# A minibinder against a 3-keto-disaccharide hydrolase domain-containing protein

Target sequence: MLSQALKFTFLTSLCATGLAADVSTVPTESIARKKELLFEDDFEASQPAKPWHRVVPTFEFEGGVLKGTQTRAKDETSADGKRVIKAHAAVHGLEIPTRDSVVEAKIRFDGATMIDVEFDDRQYKDAHYGHLCRAQVRLNGVTLIDERDGNMRNDIYEMKKDPAKKEEVKKLLVGRSATFPARLEPGKWYTLVVETVGDEMRVTIDGKPAGYLKSSGIAHPTKSKIELGVAGTSGSFDDLKVWNAAPAGK

Starting binder: DEDDEDVYFEQDGNKVRVTDGKNNSAEFELPTPLAIDDVVANKKTKVAKLYSKDDKLLAAVKDVVLK

Structure prediction before any mutation:
């Protein structure tokens, strides 16, 4: 009974979302033309390269890679019982301003449940923490999210806390994210490419189309930093490159 | 303190930046690098409290105004 309703709802959502088939809706060719190389790091140096920031115990330079490890999977209570210590993904940031860009990195899952690339604006006050957009990679799926005009828009973020507004929030979030199937193996290196050009984001994994989203928040003109995120213990990055970009073929 | 709120933090050696959910921030510099795990800020007292992984108070920094 419950499983039949979930199957029907799930199939209906997949058909509606992927009417042109989820992977088949991803452009087969690059949407970005690489311009200047803005940053690269092969993580072989003994010291972190600028413009890296947030050097906390959640990320280490280990064996020629950048390795992220989530500190706690859920909120914890302090030793004296007076504080809630919030859980969050392990996050490591790059202070590189972009508008349109190509981010390329090798990624590996070593127990992590999610690895992502996120764009923020330190000066943007109309989205929670200035979160703009991200690409989340899991072993079984890739999710692209417009955060600025979606789930992190300040009014929507507050509405999500009220169960009575659940259907209104769902309506406001239509088209602000897209999820695509993936089949990745732990312990293997994959090349992740995240392209942002105009209001479009395209993801490839090992050169194969893996995700696509067109949404207004991706077009944000003053992305001030790029964040690498890891959920779980652990996920690794290597050979990071960030390019300035423009629309392909124009 | 009940008016303490969790903040996002970033650290580069002695330099620390804290950011609240409204994307207001403050920066300060410590006399020595600390192994910070968690930060709370209080907008009334303007104090940021820095905690270790073992939940020890490492420092209480005054005049932290997020804006």

All structures and binding changes described here were computed from modelled interfaces, and none was measured.

## The binder's first strand and contacts around target R122

The first mutant was E10->L. On the binder's first strand, E10 formed salt bridges with target R122 and K225 while lying near the like-charged E95. The mutation was predicted to destabilize the complex severely, and the mutant could not be placed reliably. Leucine has no charge to offer those basic residues, which probably mattered more than relieving the repulsion from E95.

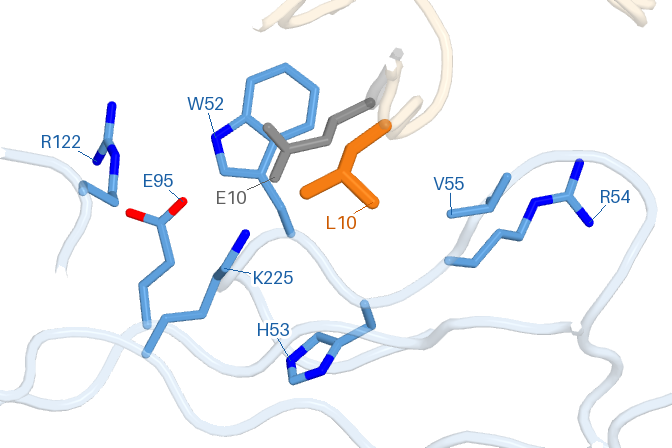
E10->L near target E95, R122 and K225, with the old side chain in gray, the new one in orange and target residues in blue. These views use one predicted model apiece and draw its polar contacts as dashes; the description keeps to bonds found in a majority of the models.

N23->Y replaced an asparagine on the binder's third strand that hydrogen-bonded to the backbone of target D121, R122 and Y124. It also lay against Y129 and bonded to K125 through its own backbone. Predicted affinity was far lower, and the binding geometry became uncertain. A small amide can both donate and accept hydrogen bonds along a loop backbone, an arrangement that a bulky ring probably could not reproduce.

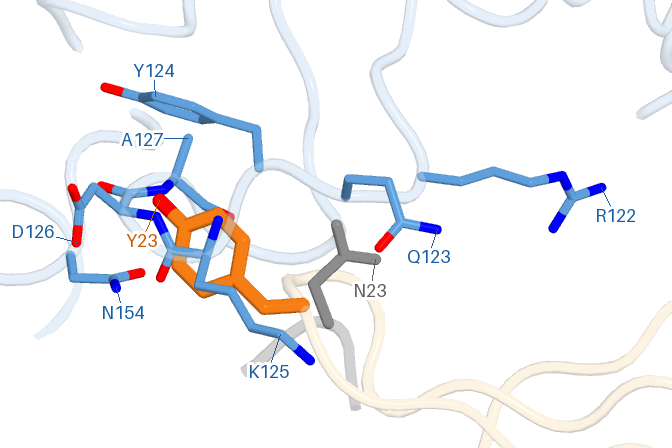
N23->Y, laid onto the parent's pose, beside target R122 to A127 and N154.

Q11->N shortened a first-strand side chain that only grazed target H53, R54 and V55. The mutant ranked about level with the parent sequence and was not kept. N11 still brushed R54, while binder F9 lost its side-chain contact with that residue. The length of this amide seemed to matter little here.

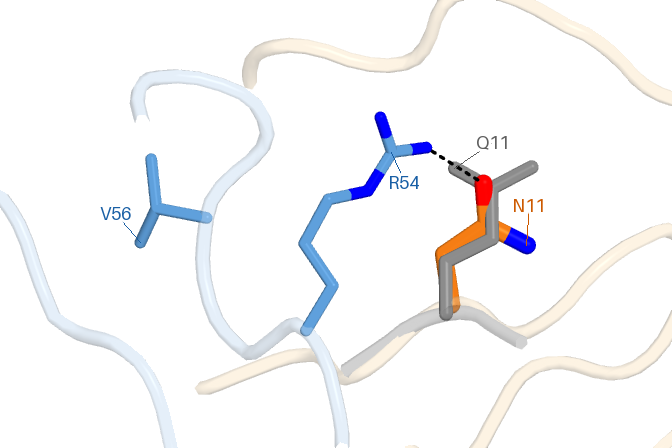
Q11->N near target R54 and V56.

K22->L + Y51->D changed a binder loop lysine that skimmed target K125 and a fifth-strand tyrosine that rested against target R83. This mutant was predicted to bind much worse and had no dependable placement. Removing the ring from beside R83 may have hurt, although the two mutations could not be judged separately.

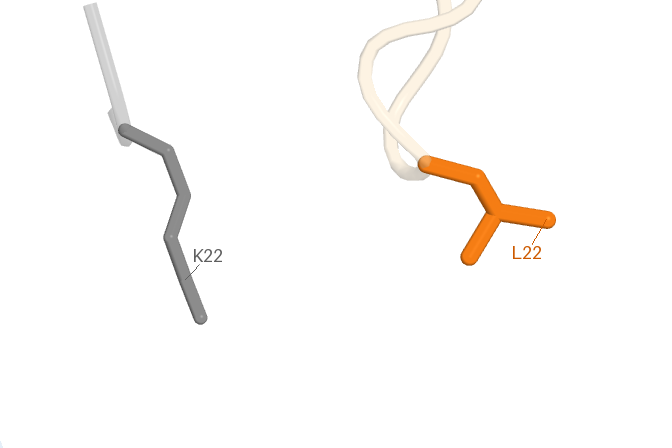
K22->L, laid onto the parent's pose, with no target residue close enough to be drawn.

N23->H put an imidazole in place of the binder amide that bonded to the backbone of the target's D121–Y124 loop. It underperformed badly in silico, again without a trustworthy binding geometry. Histidine can also donate and accept hydrogen bonds, so polarity alone appeared insufficient. The size and spacing of asparagine's polar groups probably counted too.

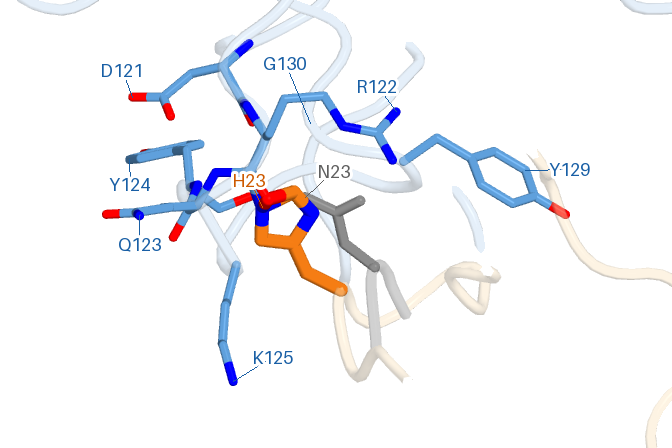
N23->H among target D121 to K125, Y129 and G130.

## The target's S78–I85 loop and Y129

D55->I altered a binder loop residue that touched target S78, hydrogen-bonded to the backbone of A79 and formed a salt bridge with R83, close to the acidic D80. The mutant ranked lower than the parent sequence. I55 lay against S78 and I85 but made neither polar interaction. Elsewhere, binder D37 gained contacts with target P57 and T71 and binder K53 bonded to R72 through its backbone, while F9 lost its side-chain contact with R54. These gains apparently did not repay the loss of the carboxylate.

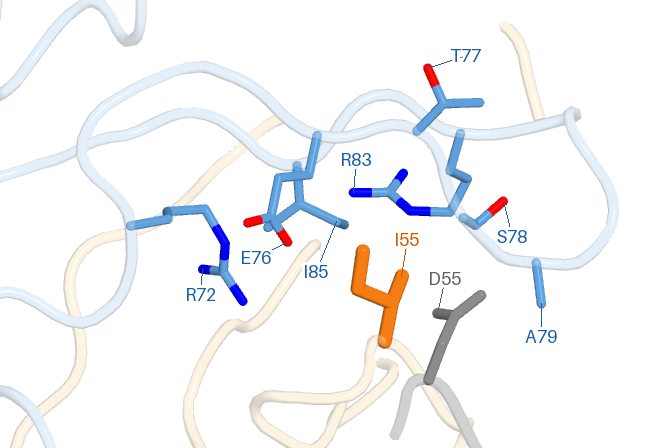
D55->I beside target S78, A79, R83 and I85.

N23->Y + D55->L removed both the binder's amide at the D121–Y124 loop and its carboxylate at A79 and R83. The pair was predicted to destabilize the complex greatly, leaving its structure unresolved. Since N23->Y alone had done the same, the result said little about leucine at position 55.

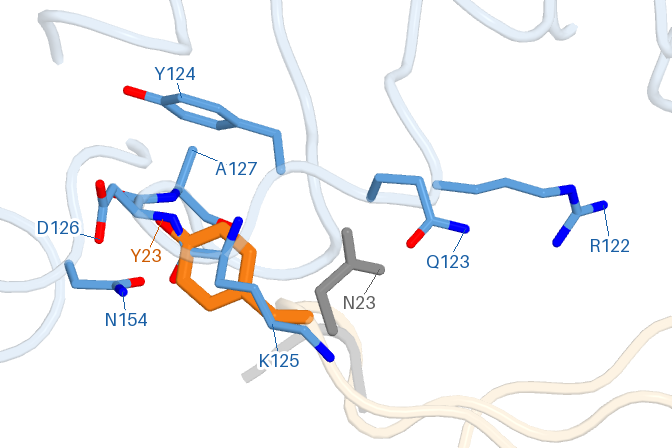
N23->Y, laid onto the parent's pose, near target R122 to A127 and N154.

In F9->Y + T19->I, the binder's F9 had contacted target R54 and V56 and made a backbone hydrogen bond to R54, whereas T19 on the second strand had only brushed Y129. Predicted affinity was essentially unchanged, and the parent sequence stayed. Y9 retained only the V56 contact, and I19 remained marginal. Binder Y8 gained contact with target V55, but binder R17 lost its salt bridge with E95 and E10 came near the like-charged E227. Small gains and losses may have cancelled.

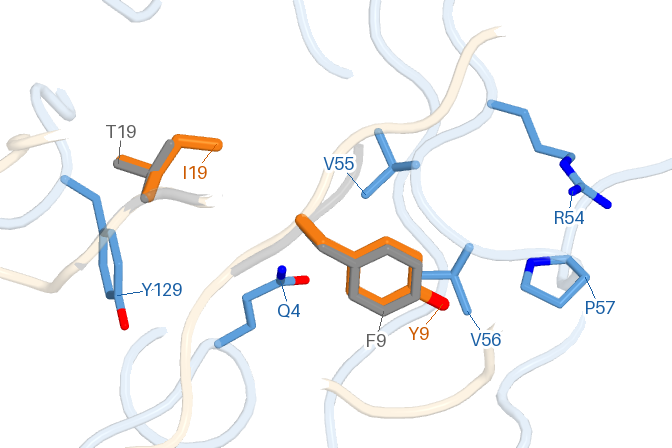
F9->Y + T19->I with target R54, V55, V56, P57 and Y129.

N23->D + Y51->W exchanged the binder's loop-binding amide for an acid and enlarged the ring that lay on target R83. The mutant ranked far lower, and no convincing complex emerged. Aspartate has nearly the shape of asparagine but cannot donate side-chain hydrogen bonds to backbone carbonyls. That was a plausible cause, though the tryptophan may also have contributed.

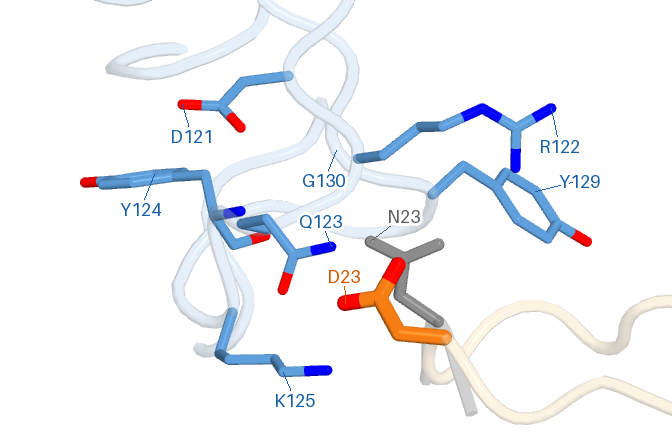
N23->D beside target D121 to K125, Y129 and G130.

N23->W placed the largest aromatic side chain where binder N23 had met the target's loop backbone and Y129. It was predicted to bind far worse, with no settled position on the target. Every mutant lacking N23 had now fared similarly, suggesting that this site needed both the compact shape and the hydrogen-bonding pattern of asparagine.

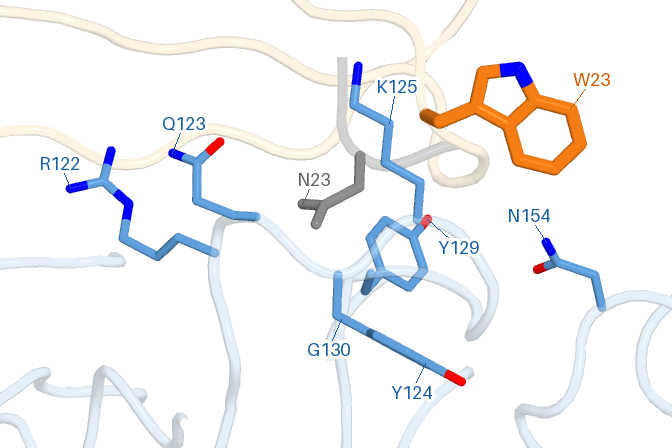
N23->W near target R122 to K125, Y129, G130 and N154.

## Binder loops and the contact with target E227

I36->L rearranged the branching of a binder loop residue that had only a glancing contact with target V56. It performed on a par with the parent sequence in silico and was not adopted. L36 grazed P57 instead, while binder Y8 gained contact with V55 and F9 lost its side-chain contact with R54. So conservative a swap at the periphery probably had little to alter.

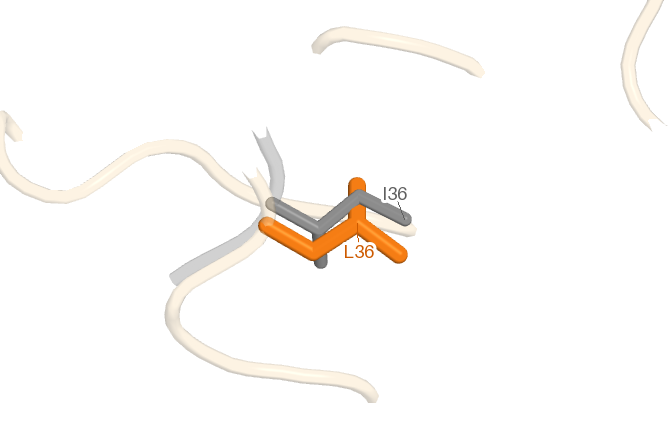
I36->L, with no target residue close enough to be drawn.

D6->F changed an acidic binder loop residue that lay against target K86. Predicted stability stayed about the same, so the parent sequence was retained. F6 kept the K86 contact and reached H88, while binder F9 again lost its side-chain contact with R54. The extra aromatic contact brought no evident benefit.

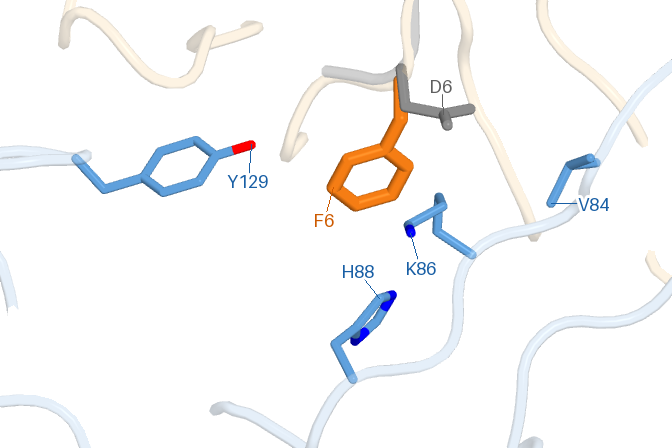
D6->F near target V84, K86, H88 and Y129.

Y8->R replaced a first-strand binder tyrosine that rested on target Y129 and hydrogen-bonded to E227. The mutation was predicted to stabilize the complex, and this mutant became the parent sequence. R8 kept the Y129 contact and formed salt bridges with both D120 and E227. Binder D55 also no longer sat close to target D80. Arginine likely suited the site because its long side chain could lie along the ring while its positive tip paired with the acids.

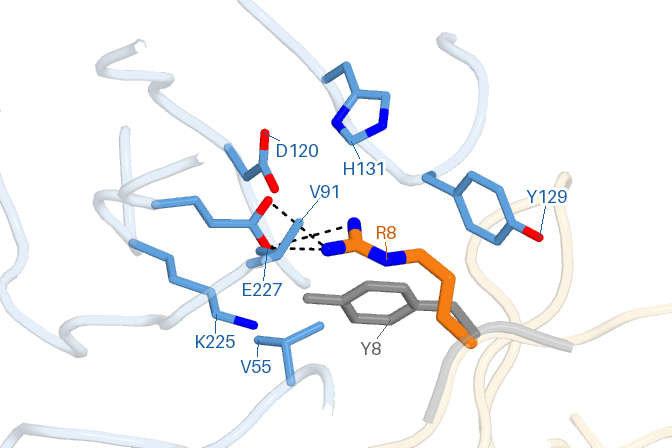
Y8->R among target V55, D120, Y129, K225 and E227.

## The target's H53–R54 strand and T71–R72 loop

D12->F + D38->T was made with R8 in place. Binder D12, on the first strand, had no persistent target contact, while D38, on the fourth, formed a salt bridge with target R83. The mutant outperformed the parent sequence in silico and replaced it, carrying all three mutations forward. F12 settled against target H53, whereas T38 only skimmed R83 and I85. Binder R8 gained contact with V55, and both Q11 and the I36 backbone hydrogen-bonded to R54, although N23 lost its backbone bond to K125. Closer engagement of the target's H53–V55 strand may have outweighed the lost salt bridge, but neither mutation was tested alone.

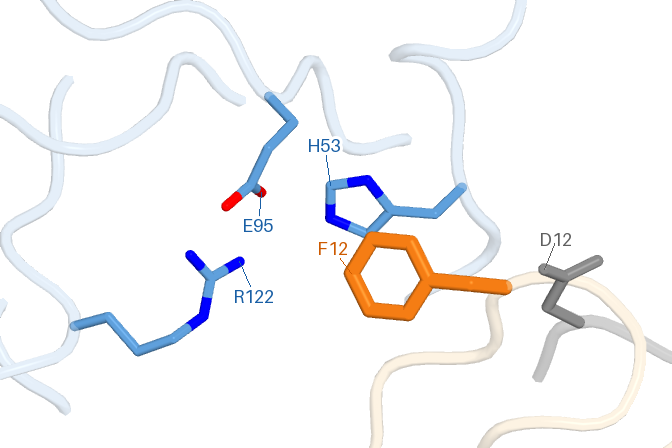
D12->F with target H53, E95 and R122.

I36->R introduced a positive charge at the binder loop position whose backbone now hydrogen-bonded to target R54. Predicted affinity was much lower than for the parent sequence. R36 merely brushed P57, and the backbone bond disappeared, along with binder Q11's hydrogen bond to R54 and binder V40's contact with R83. Binder F9 gained contact with P57. Leucine had been tolerated here in the earlier parent, so a long cationic side chain near R54 may have been what disturbed the region.

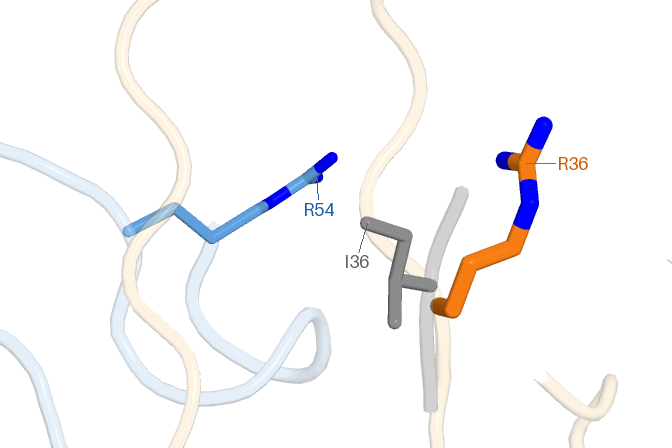
I36->R beside target R54.

K53->R kept the charge of a binder loop residue that lay against target T71. This mutant was predicted to bind worse and was discarded. R53 retained T71, touched R72 and formed a salt bridge with E76, while binder E10 gained contact with V55. The new guanidinium also sat close to the positive charge of R72, and that repulsion may have outweighed the added contacts.

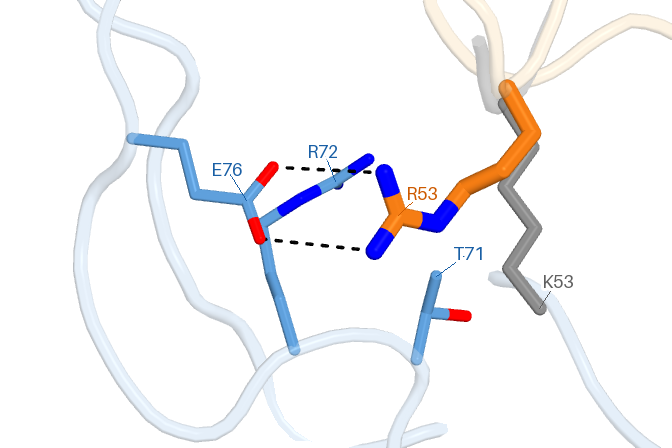
K53->R near target T71, R72 and E76.

## What the target wants from a binder

The best design combined Y8->R + D12->F + D38->T. It ranked far higher than the starting binder, and its interface was predicted with confidence.

Final binder: DEDDEDVRFEQFGNKVRVTDGKNNSAEFELPTPLAIDTVVANKKTKVAKLYSKDDKLLAAVKDVVLK

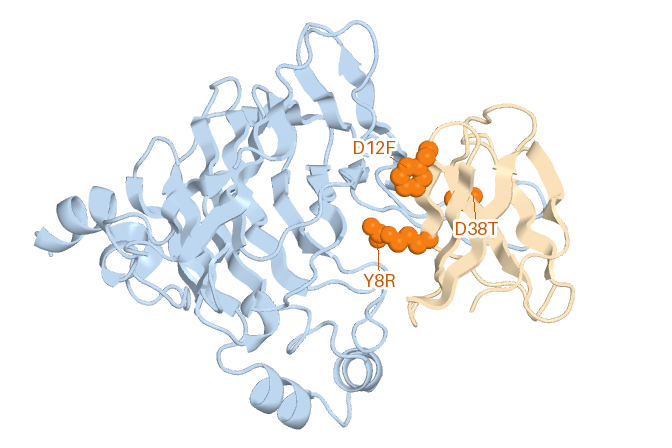
The whole final complex, with the target in pale blue, the binder in pale orange and the side chains that differ from the start as orange spheres.

The predictions favored a polar core matched closely to the target. Binder position 23 needed asparagine against the backbone of the target's D121–Y124 loop. Position 10 favored glutamate between target R122 and K225, and position 8 favored arginine, pairing with D120 and E227 while lying against Y129 and V55. At position 55, aspartate was preferred to isoleucine beside target A79 and R83.

Along the target's H53–V55 strand, the preferred design had phenylalanine at binder position 12 and hydrogen bonds to R54 from Q11 and the I36 backbone. The support for F12 applied only in combination with T38. Binder G21 bonded to target H128 and Y129, and D37 paired with R72, but neither was varied. Y51 lay against R83 and was changed only alongside other mutations, so its importance remained uncertain. Positions 6, 9, 11 and 19 tolerated the substitutions tried in the starting binder, without predicted gain.

The predictions argued against aromatic rings at binder position 23, against trading the acids at 10 and 55 for aliphatic side chains, and against arginine at 36 or 53, near target R54 and R72 respectively. Added charge was favored where it met a well-placed opposite charge, and additional contacts alone did not ensure higher predicted affinity.